# Antibody substitutions against a Methylobacterium PilZ domain

The target is a PilZ domain-containing protein from Methylobacterium.

Target sequence: MSENRSLVRRQTFRHAEIIISAALAFTCSVANLTEAGALLLVRSESAVPDVFDLTIGPSDDRHPCRVIWRLPGEVGVCFETTRAEA

Starting antibody Fv, with heavy (HC) and light (LC) chains each numbered sequentially: VH: QVQLVQSGAEVKKPGSSVKVSCKASGGTSDNLAFGWVRQAPGQGLEWVGSVIASYGTANYARKFQGRVTITADKSSNIAYMELTSLRFEDTAVYYCARVYIPRGALFGILDPRYMDVWGQGTTVTVSS VL: QSALTQPPSASGSPGQSVTISCTGTYNDDDDDYIFSWYQQHAGKVPKLMIFESFIPHSGVPDRFSGSKSGNTASLTVSGLQAEDEADYYCSSYDDDTERFVFGGGTKLTVL

In silico complex, binder last:
């Protein structure tokens, strides 16, 4: 059975920042990006907070995120329209 | 922590074959993938090929196409690299490494990225 | 097929910063190249330093950083220390051919 990998190219390979505070952000890579969420490749999945803002590439746009799942080196997030701090 | 342990050094004659093994232990992974990288004395790193154990899919550098076979046994977590028709220039240290593939990628997408865990290397010497 | 070109050597004094470049053959208009950097001390096995072009691997000191512009990646070592003397290799995976490639390596000397 042949793999049809060339038709399913890499989704997104974008430099991004997980914004922790005005003075602290974690660099990550967006491996998968949809309207509803993203797969983020990270140095330490345990260091990523449950909610955060994400900036992708050179854009100043902030994408509010909630972590849905964690795996070694990976965080799956969903995007929120508006995030209220608990 | 995943560890990779390779088989011992080999001394071979030109025209013969060598089969190097690499056993992964100490971790849990459904999509274990192995890369093979060699380094001739005083030279740089050269990718030989890779295999994804769950699918049995292997890819080889063009230079080795037709002379190398890379396999993996997912039940034992052992990968093998066999290089045939050995030449003097095949003298090198052969490393195995775990190829990282994101687990959260879309179903059916294999997305090898980098080699994060390396074995100790196996010296293969080809001499008459 | 893509090839990765590195300078054969680089050097710096303790405390300085050194940047090692890695250039691919294709310059597509997007982020086609995803680079990794490996460190190899003499007689030792390679160690992953930077993945996804930018991210230091776990246990790698923060003085190691990666960047990318077009088809060129850079590894920067700031606050250079004697133990940073090693060979450094960039690598990338080409998803069109399903192959990895390594650069030729850069010998970093600490003066």
């Amino acid at each position: 059975m042949s793999e049809n990998r060339s038709l399913v190219r890499r989704q997104t390979f974008r430099h991004a920042e997980i914004i922790i505070s005005a003075a602290l952000a974690f660099t990550c890579s967006v491996a998968n990006l949809t309207e509803a969420g993203a797969l983020l490749l990270v140095r330490s999945e345990s260091a990523v907070p449950d909610v955060f803002d994400l900036t992708i590439g050179p854009s100043d746009d902030r994408h509010p995120c909630r972590v849905i799942w964690r795996l070694p080196g990976e965080v799956g997030v969903c995007f929120e329209t508006t995030r209220a701090e608990a | 922590q995943v560890q990779l342990v390779q088989s011992g050094a080999e001394v071979k004659k030109p025209g013969s074959s060598v089969k190097v093994s690499c056993k992964a232990s100490g971790g849990t992974s459904d999509n274990l993938a192995f890369g093979w990288v060699r380094q001739a004395p005083g030279q740089g790193l050269e990718w030989v090929g890779s295999v994804i154990a769950s699918y049995g899919t292997a890819n080889y550098a063009r230079k080795f196409q037709g002379r190398v076979t890379i396999t993996a046994d997912k039940s034992s977590n052992i990968a093998y690299m066999e290089l045939t028709s050995l030449r003097f220039e095949d003298t090198a240290v052969y490393y195995c490494a775990r190829v990282y593939i994101p687990r959260g990628a879309l179903f059916g997408i294999l997305d090898p990225r980098y080699m994060d865990v390396w074995g100790q290397g196996t010296t293969v010497t080809v001499s008459s | 097929q893509s090839a990765l070109t590195q300078p054969p050597s680089a050097s710096g004094s303790p405390g300085q910063s050194v940047t090692i470049s890695c250039t691919g053959t294709y310059n597509d208009d997007d982020d086609d190249y995803i680079f990794s950097w490996y460190q190899q001390h003499a007689g030792k096995v390679p160690k992953l330093m930077i993945f996804e072009s930018f991210i230091p691997h776990s246990g790698v000191p923060d003085r190691f950083s990666g960047s990318k512009s077009g088809n060129t990646a850079s590894l920067t070592v700031s606050g250079l220390q004697a133990e940073d003397e090693a060979d450094y290799y960039c690598s990338s995976y080409d998803d069109d051919t399903e192959r990895f490639v390594f650069g030729g390596g850069t010998k970093l000397t600490v003066l």

All structures and binding effects here are computed predictions, and experiments might show otherwise.

## Mutant 1

Is it true that LC I34P with LC F54Y would leave binding unaffected?

Prediction: No, binding would rise greatly. Proline keeps isoleucine's contact with target F13. The ring at LC 54, previously against target H15, now also meets F13 and T27, and LC D32 and LC E52 close in on F13. Fuller burial of that aromatic side chain may explain the gain, though neither substitution is tested alone. Both enter the parent sequence.

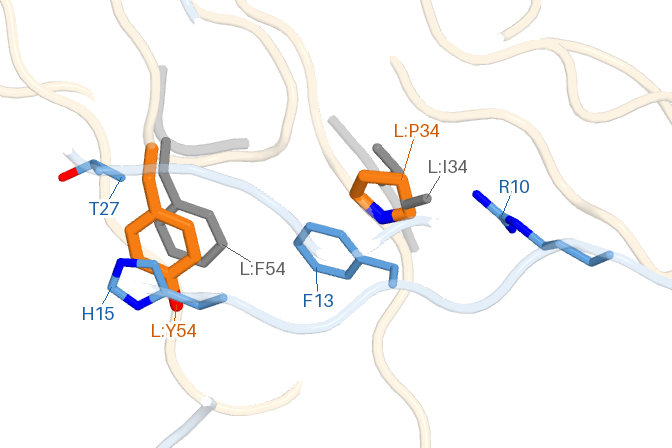
LC F54Y and LC I34P near target F13, H15 and T27, with old side chains gray, new ones orange and target residues blue. Each close-up shows one of several predicted models, with close polar atoms joined by dashes; the discussion ignores those that don't recur across predictions.

## Mutant 2

Does HC G108T with LC P56I weaken binding?

Prediction: Yes, severely, so the parent sequence stays. In the parent, HC G108 grazes target V8 and the LC P56 backbone hydrogen-bonds to target R43. The mutant has no reliable modelled placement. Replacing glycine and proline with branched residues could distort either loop.

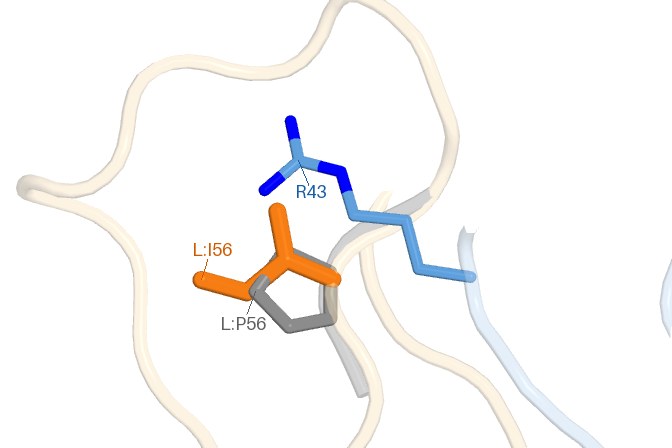
LC P56I, overlaid on the parent's pose beside target R43.

## Mutant 3

Does HC Y55I with LC Y54D leave binding unchanged?

Prediction: No, binding goes far down, and the pair is discarded. HC Y55 has no lasting target contact, whereas LC Y54 rests against target F13, H15 and T27. Trading that broad ring for a short, charged side chain is the likelier cause, although the mutant complex is too uncertain to inspect.

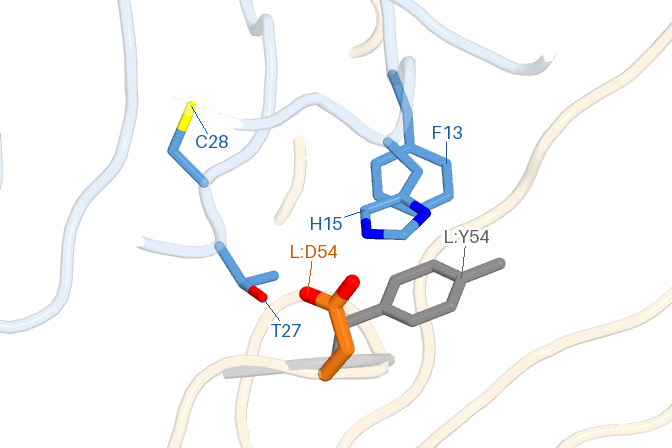
LC Y54D, overlaid on the parent's pose near target F13, H15 and T27.

## Mutant 4

Does HC G104S with LC Y54F cost anything in binding?

Prediction: Yes, much binding is lost, and neither is kept. HC 104 loses its backbone hydrogen bond to target E74, as LC P56 does to target R43. The restored phenylalanine still reaches target F13, H15 and T27, so those contacts do not require tyrosine's hydroxyl. Suspicion falls on serine, which may not suit the backbone shape that glycine adopts.

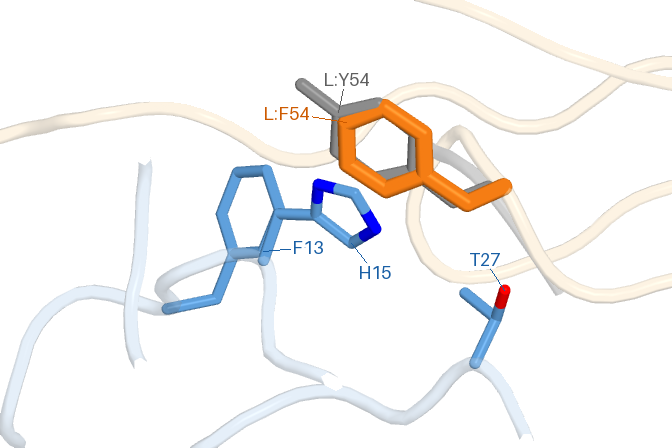
LC Y54F beside target F13, H15 and T27.

## Mutant 5

If the binder carried HC D111T and LC Y33N, would its binding get stronger?

Prediction: No, binding would stay about the same. HC 111 leaves target Q11, LC 33 gives up a faint touch on target F13, and LC D32 leaves F13 too. Meanwhile, the HC L106 and HC F107 backbones gain hydrogen bonds to target N32. Gains and losses may cancel, and the parent sequence is retained.

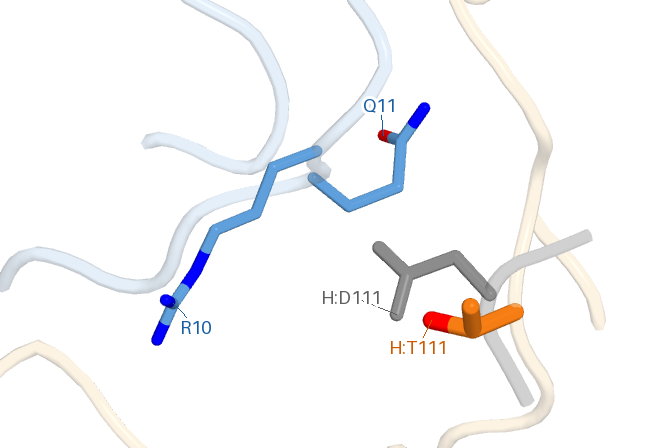
HC D111T near target R10 and Q11.

## Mutant 6

What is the effect of HC L110E with LC S53R on binding?

Prediction: Unfavourable, as binding suffers greatly. HC 110 trades nonpolar contact with target V8 for a hydrogen bond to target N32. Arginine bonds to the backbone of target F13, a residue that serine only brushes. However, the antibody shifts, and LC P34 and LC E52 come off F13. The new bonds apparently cannot repay the disturbed packing, and both substitutions are dropped.

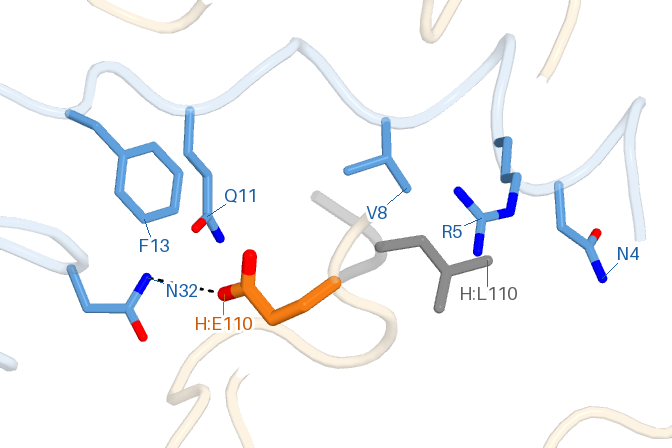
HC L110E among target V8, Q11, F13 and N32.

## Mutant 7

Is it true that HC I52P with HC D111G would leave binding unaffected?

Prediction: No, binding would rise, and both join the parent sequence. HC 52 makes no lasting contact before or after, and HC 111 lets go of target Q11. The antibody shifts, losing some packing on target F13 and L41, while HC L106 settles against target N32 and A38 with a backbone bond to N32.

Glycine may let CDR-H3 relax. Yet HC D111T comes with similar contacts and no benefit, so the proline may also contribute indirectly.

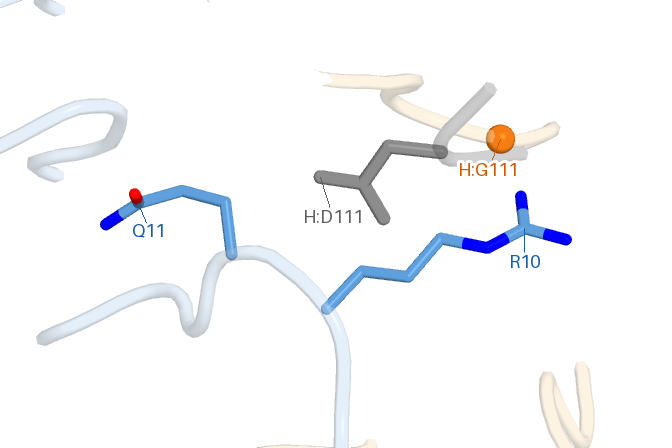
HC D111G near target R10 and Q11.

## Mutant 8

Does HC F107H with LC E52R weaken binding?

Prediction: Yes, sharply, and neither is kept. In the parent, HC F107 lies against target N32 and T34, while LC E52 hydrogen-bonds to target S29 and touches L41. No dependable complex emerges for the mutant. Histidine is more polar than phenylalanine, and arginine adds length and reverses the charge, so either could spoil the fit.

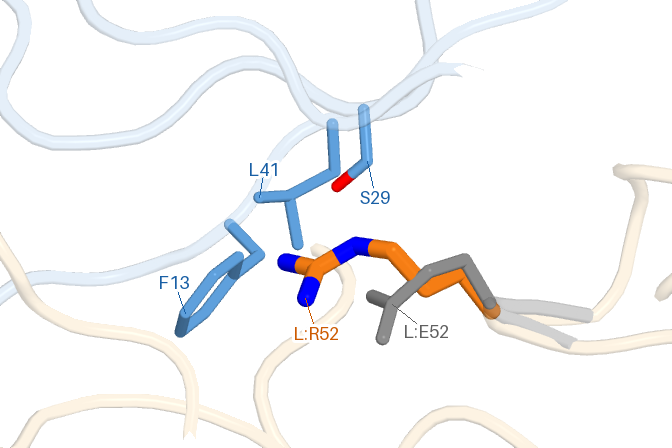
LC E52R, overlaid on the parent's pose near target F13, S29 and L41.

## Mutant 9

Does HC G104N with HC L106R leave binding unchanged?

Prediction: No, binding goes down steeply, so the parent sequence stands. Asparagine meets target W69 in place of glycine's backbone bond to target E74. Arginine loses leucine's hold on target N32 and A38, and the antibody moves. The larger polar side chains seem to dislodge CDR-H3 from the target's strands.

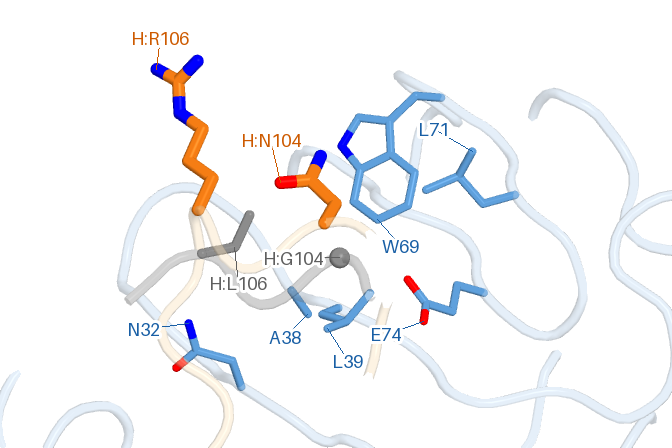
HC G104N and HC L106R near target N32, A38, W69 and E74.

## Mutant 10

Does HC I109V with LC Y54E cost anything in binding?

Prediction: Yes, a great deal of binding is lost, and the pair is set aside. Neither residue at HC 109 holds the target. Glutamate keeps tyrosine's contacts with target H15 and T27 and adds a hydrogen bond to H15, so local contacts do not explain the drop. Farther away, HC L106 and HC F107 lose their backbone bonds to target N32, which may matter more.

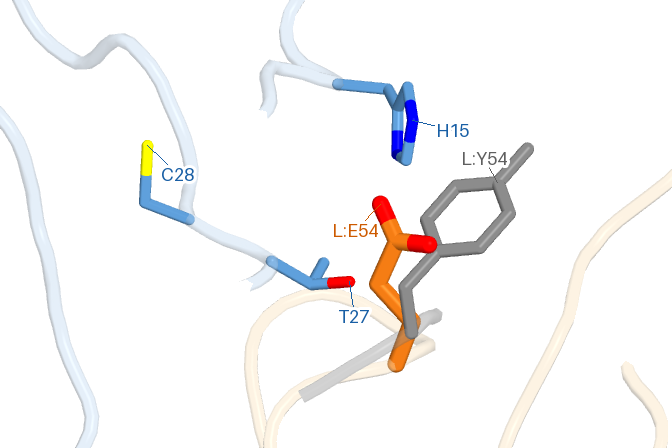
LC Y54E beside target H15, T27 and C28.

## Mutant 11

If the binder carried LC E52V and LC S58E, would its binding get stronger?

Prediction: No, it would weaken greatly instead. Valine touches target F13, S29 and L41 but cannot reproduce glutamate's hydrogen bond to S29. LC 58 goes from grazing target R43 to a salt bridge with it. The antibody shifts, and HC L106 loses its bond to target N32. A new charge pair appears insufficient to offset these losses, so neither substitution stays.

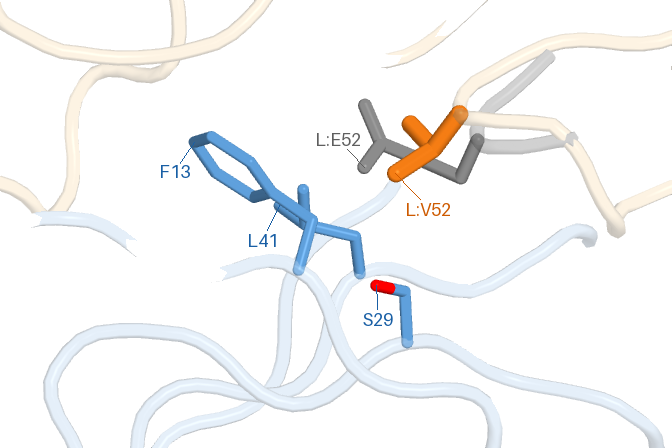
LC E52V beside target F13, S29 and L41.

## Mutant 12

How does HC I101F with HC R103I affect binding?

Prediction: Unfavourably, with a large loss that leaves the parent sequence in place. HC 101 still only skims target E74. HC 103 keeps its backbone bond to E74 and gains contact with target L71, but the antibody repositions and HC F107 leaves target N32 and T34. A hydrophobic gain in one part of the loop may cost the fit of another.

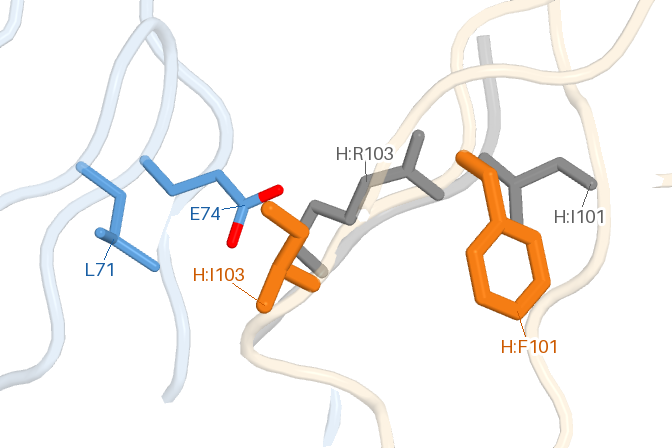
HC R103I and HC I101F near target L71 and E74.

## Mutant 13

Is it true that HC Y100R with HC G104K would leave binding unaffected?

Prediction: No, binding would drop steeply, and both are rejected. Positive charges might seem suited to target E74, yet both positions lose their hydrogen bonds to it. Arginine instead bonds to the target P72 backbone, lysine lies against target W69, and the shifted loop loses its backbone bonds to target N32. Geometry seems to count for more than charge here.

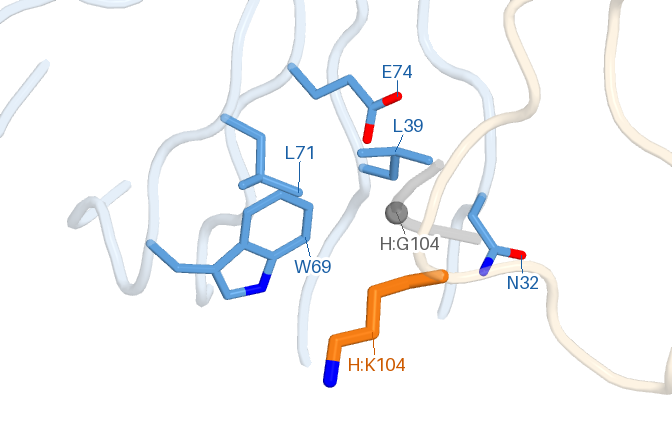
HC G104K near target N32, W69, L71 and E74.

## Mutant 14

Does HC P102R with LC P56D weaken binding?

Prediction: Yes, greatly, so both prolines stay. In the parent, HC P102 sits against target L41 and LC P56 lightly touches target R43. The mutant cannot be placed with confidence. Arginine plausibly fits poorly against the nonpolar leucine, and losing the prolines may loosen both loops.

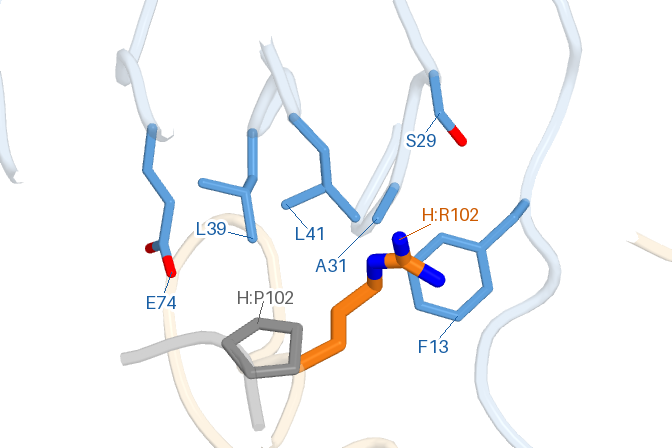
HC P102R, overlaid on the parent's pose near target L39, L41 and E74.

## Mutant 15

Does HC L110I with LC I55Q leave binding unchanged?

Prediction: No, binding falls a long way, and neither carries forward. In the parent, HC L110 contacts target Q11 and F13, and LC I55 nestles against target T27, C28 and R43. The mutant's arrangement is uncertain. Polar glutamine may undo that snug fit, though altered branching at HC 110 could also hurt.

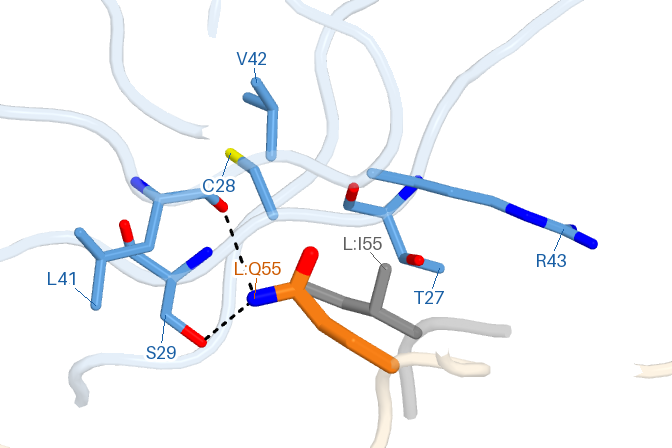
LC I55Q near target T27, C28 and R43.

## Mutant 16

Does LC D28V with LC D30E cost anything in binding?

Prediction: No, binding holds at about the same level. Neither CDR-L1 position engages the target consistently before or after, which probably explains the tolerance. With no clear gain, the parent sequence stays.

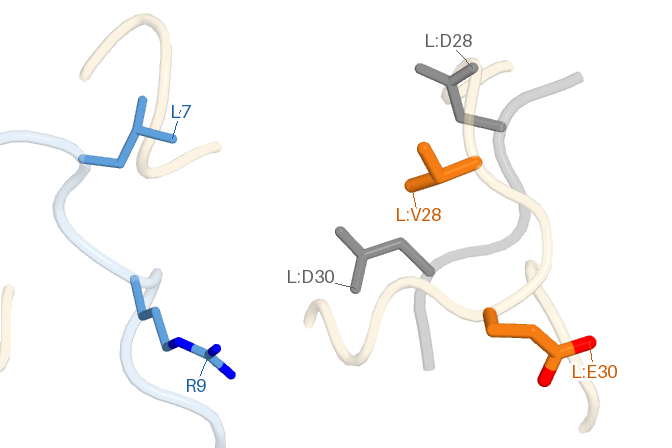
LC D30E and LC D28V with target L7 and R9.

## Mutant 17

If the binder carried HC A53P and HC Y55S, would its binding get stronger?

Prediction: Yes, it would get stronger, and both enter the parent sequence. Neither CDR-H2 position has a lasting target contact in either form. Elsewhere, HC R113 bonds to the target T12 backbone, and LC P34 and LC E52 replace HC L110 and HC R113 against target F13. Direct contacts do not explain the benefit, which may arise through loop shape.

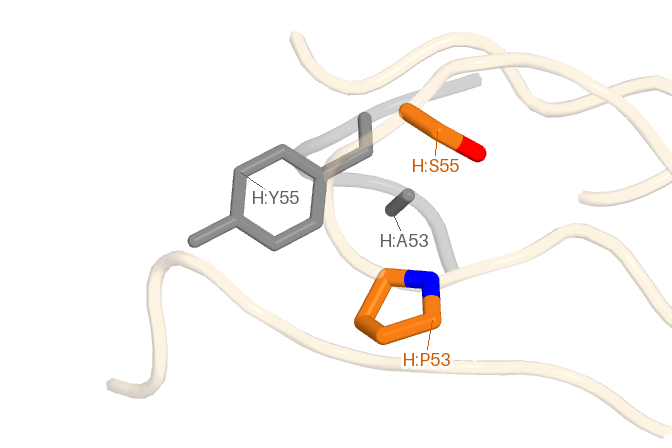
HC A53P and HC Y55S, with the old binder overlaid on the new pose and no target residue close enough to draw.

## Mutant 18

What is the effect of HC G108T with LC F51E on binding?

Prediction: Unfavourable, as binding suffers heavily, and the pair is dropped. In the parent, HC G108 brushes target V8 and framework residue LC F51 covers target V42. No trustworthy mutant complex emerges. A charge against valine is probably costly, but HC G108T also appears in mutant 2 and may share the blame.

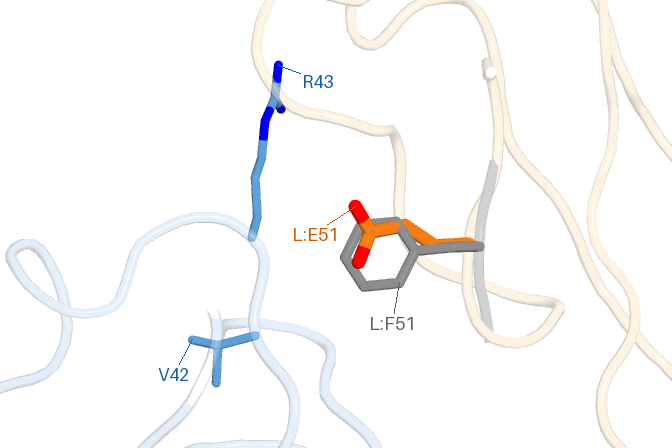
LC F51E, overlaid on the parent's pose beside target V42 and R43.

## Which design comes out best?

Mutant 17 is predicted to bind far better than the start, with a confidently modelled interface. It carries HC I52P, A53P, Y55S and D111G, together with LC I34P and F54Y.

Final sequence: VH: QVQLVQSGAEVKKPGSSVKVSCKASGGTSDNLAFGWVRQAPGQGLEWVGSVPPSSGTANYARKFQGRVTITADKSSNIAYMELTSLRFEDTAVYYCARVYIPRGALFGILGPRYMDVWGQGTTVTVSS VL: QSALTQPPSASGSPGQSVTISCTGTYNDDDDDYPFSWYQQHAGKVPKLMIFESYIPHSGVPDRFSGSKSGNTASLTVSGLQAEDEADYYCSSYDDDTERFVFGGGTKLTVL

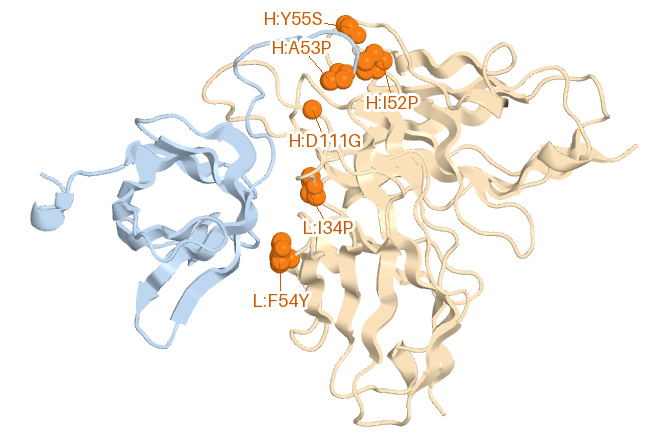
The final complex, with the target pale blue, the binder pale orange and side chains that differ from the start as orange spheres.

## What does this target want from a binder?

The predictions favour a CDR-H3 that presents its backbone to the target's strands. HC R103 and G104 bond this way to target E74, supported by the HC Y100 side chain, and HC L106 and F107 do so to target N32. This arrangement appears to need glycine at HC 104 and nonpolar side chains at HC 102, 106 and 107, against target L41, A38 and T34 respectively.

On the light chain, they favour packing around target F13, including LC P34 and an aromatic ring at LC 54. They also favour hydrophobic residues at LC 51 and 55, and a glutamate at LC 52 that bonds to target S29. Target R43 is held by LC D62 and nearby backbone.

Substitutions to avoid include larger residues at HC 104 or 108, charges at the hydrophobic contacts, and new bonds that displace existing ones. CDR-H2 changes away from the interface can accompany predicted gains. Because every mutant pairs two substitutions, each single-position preference remains an inference.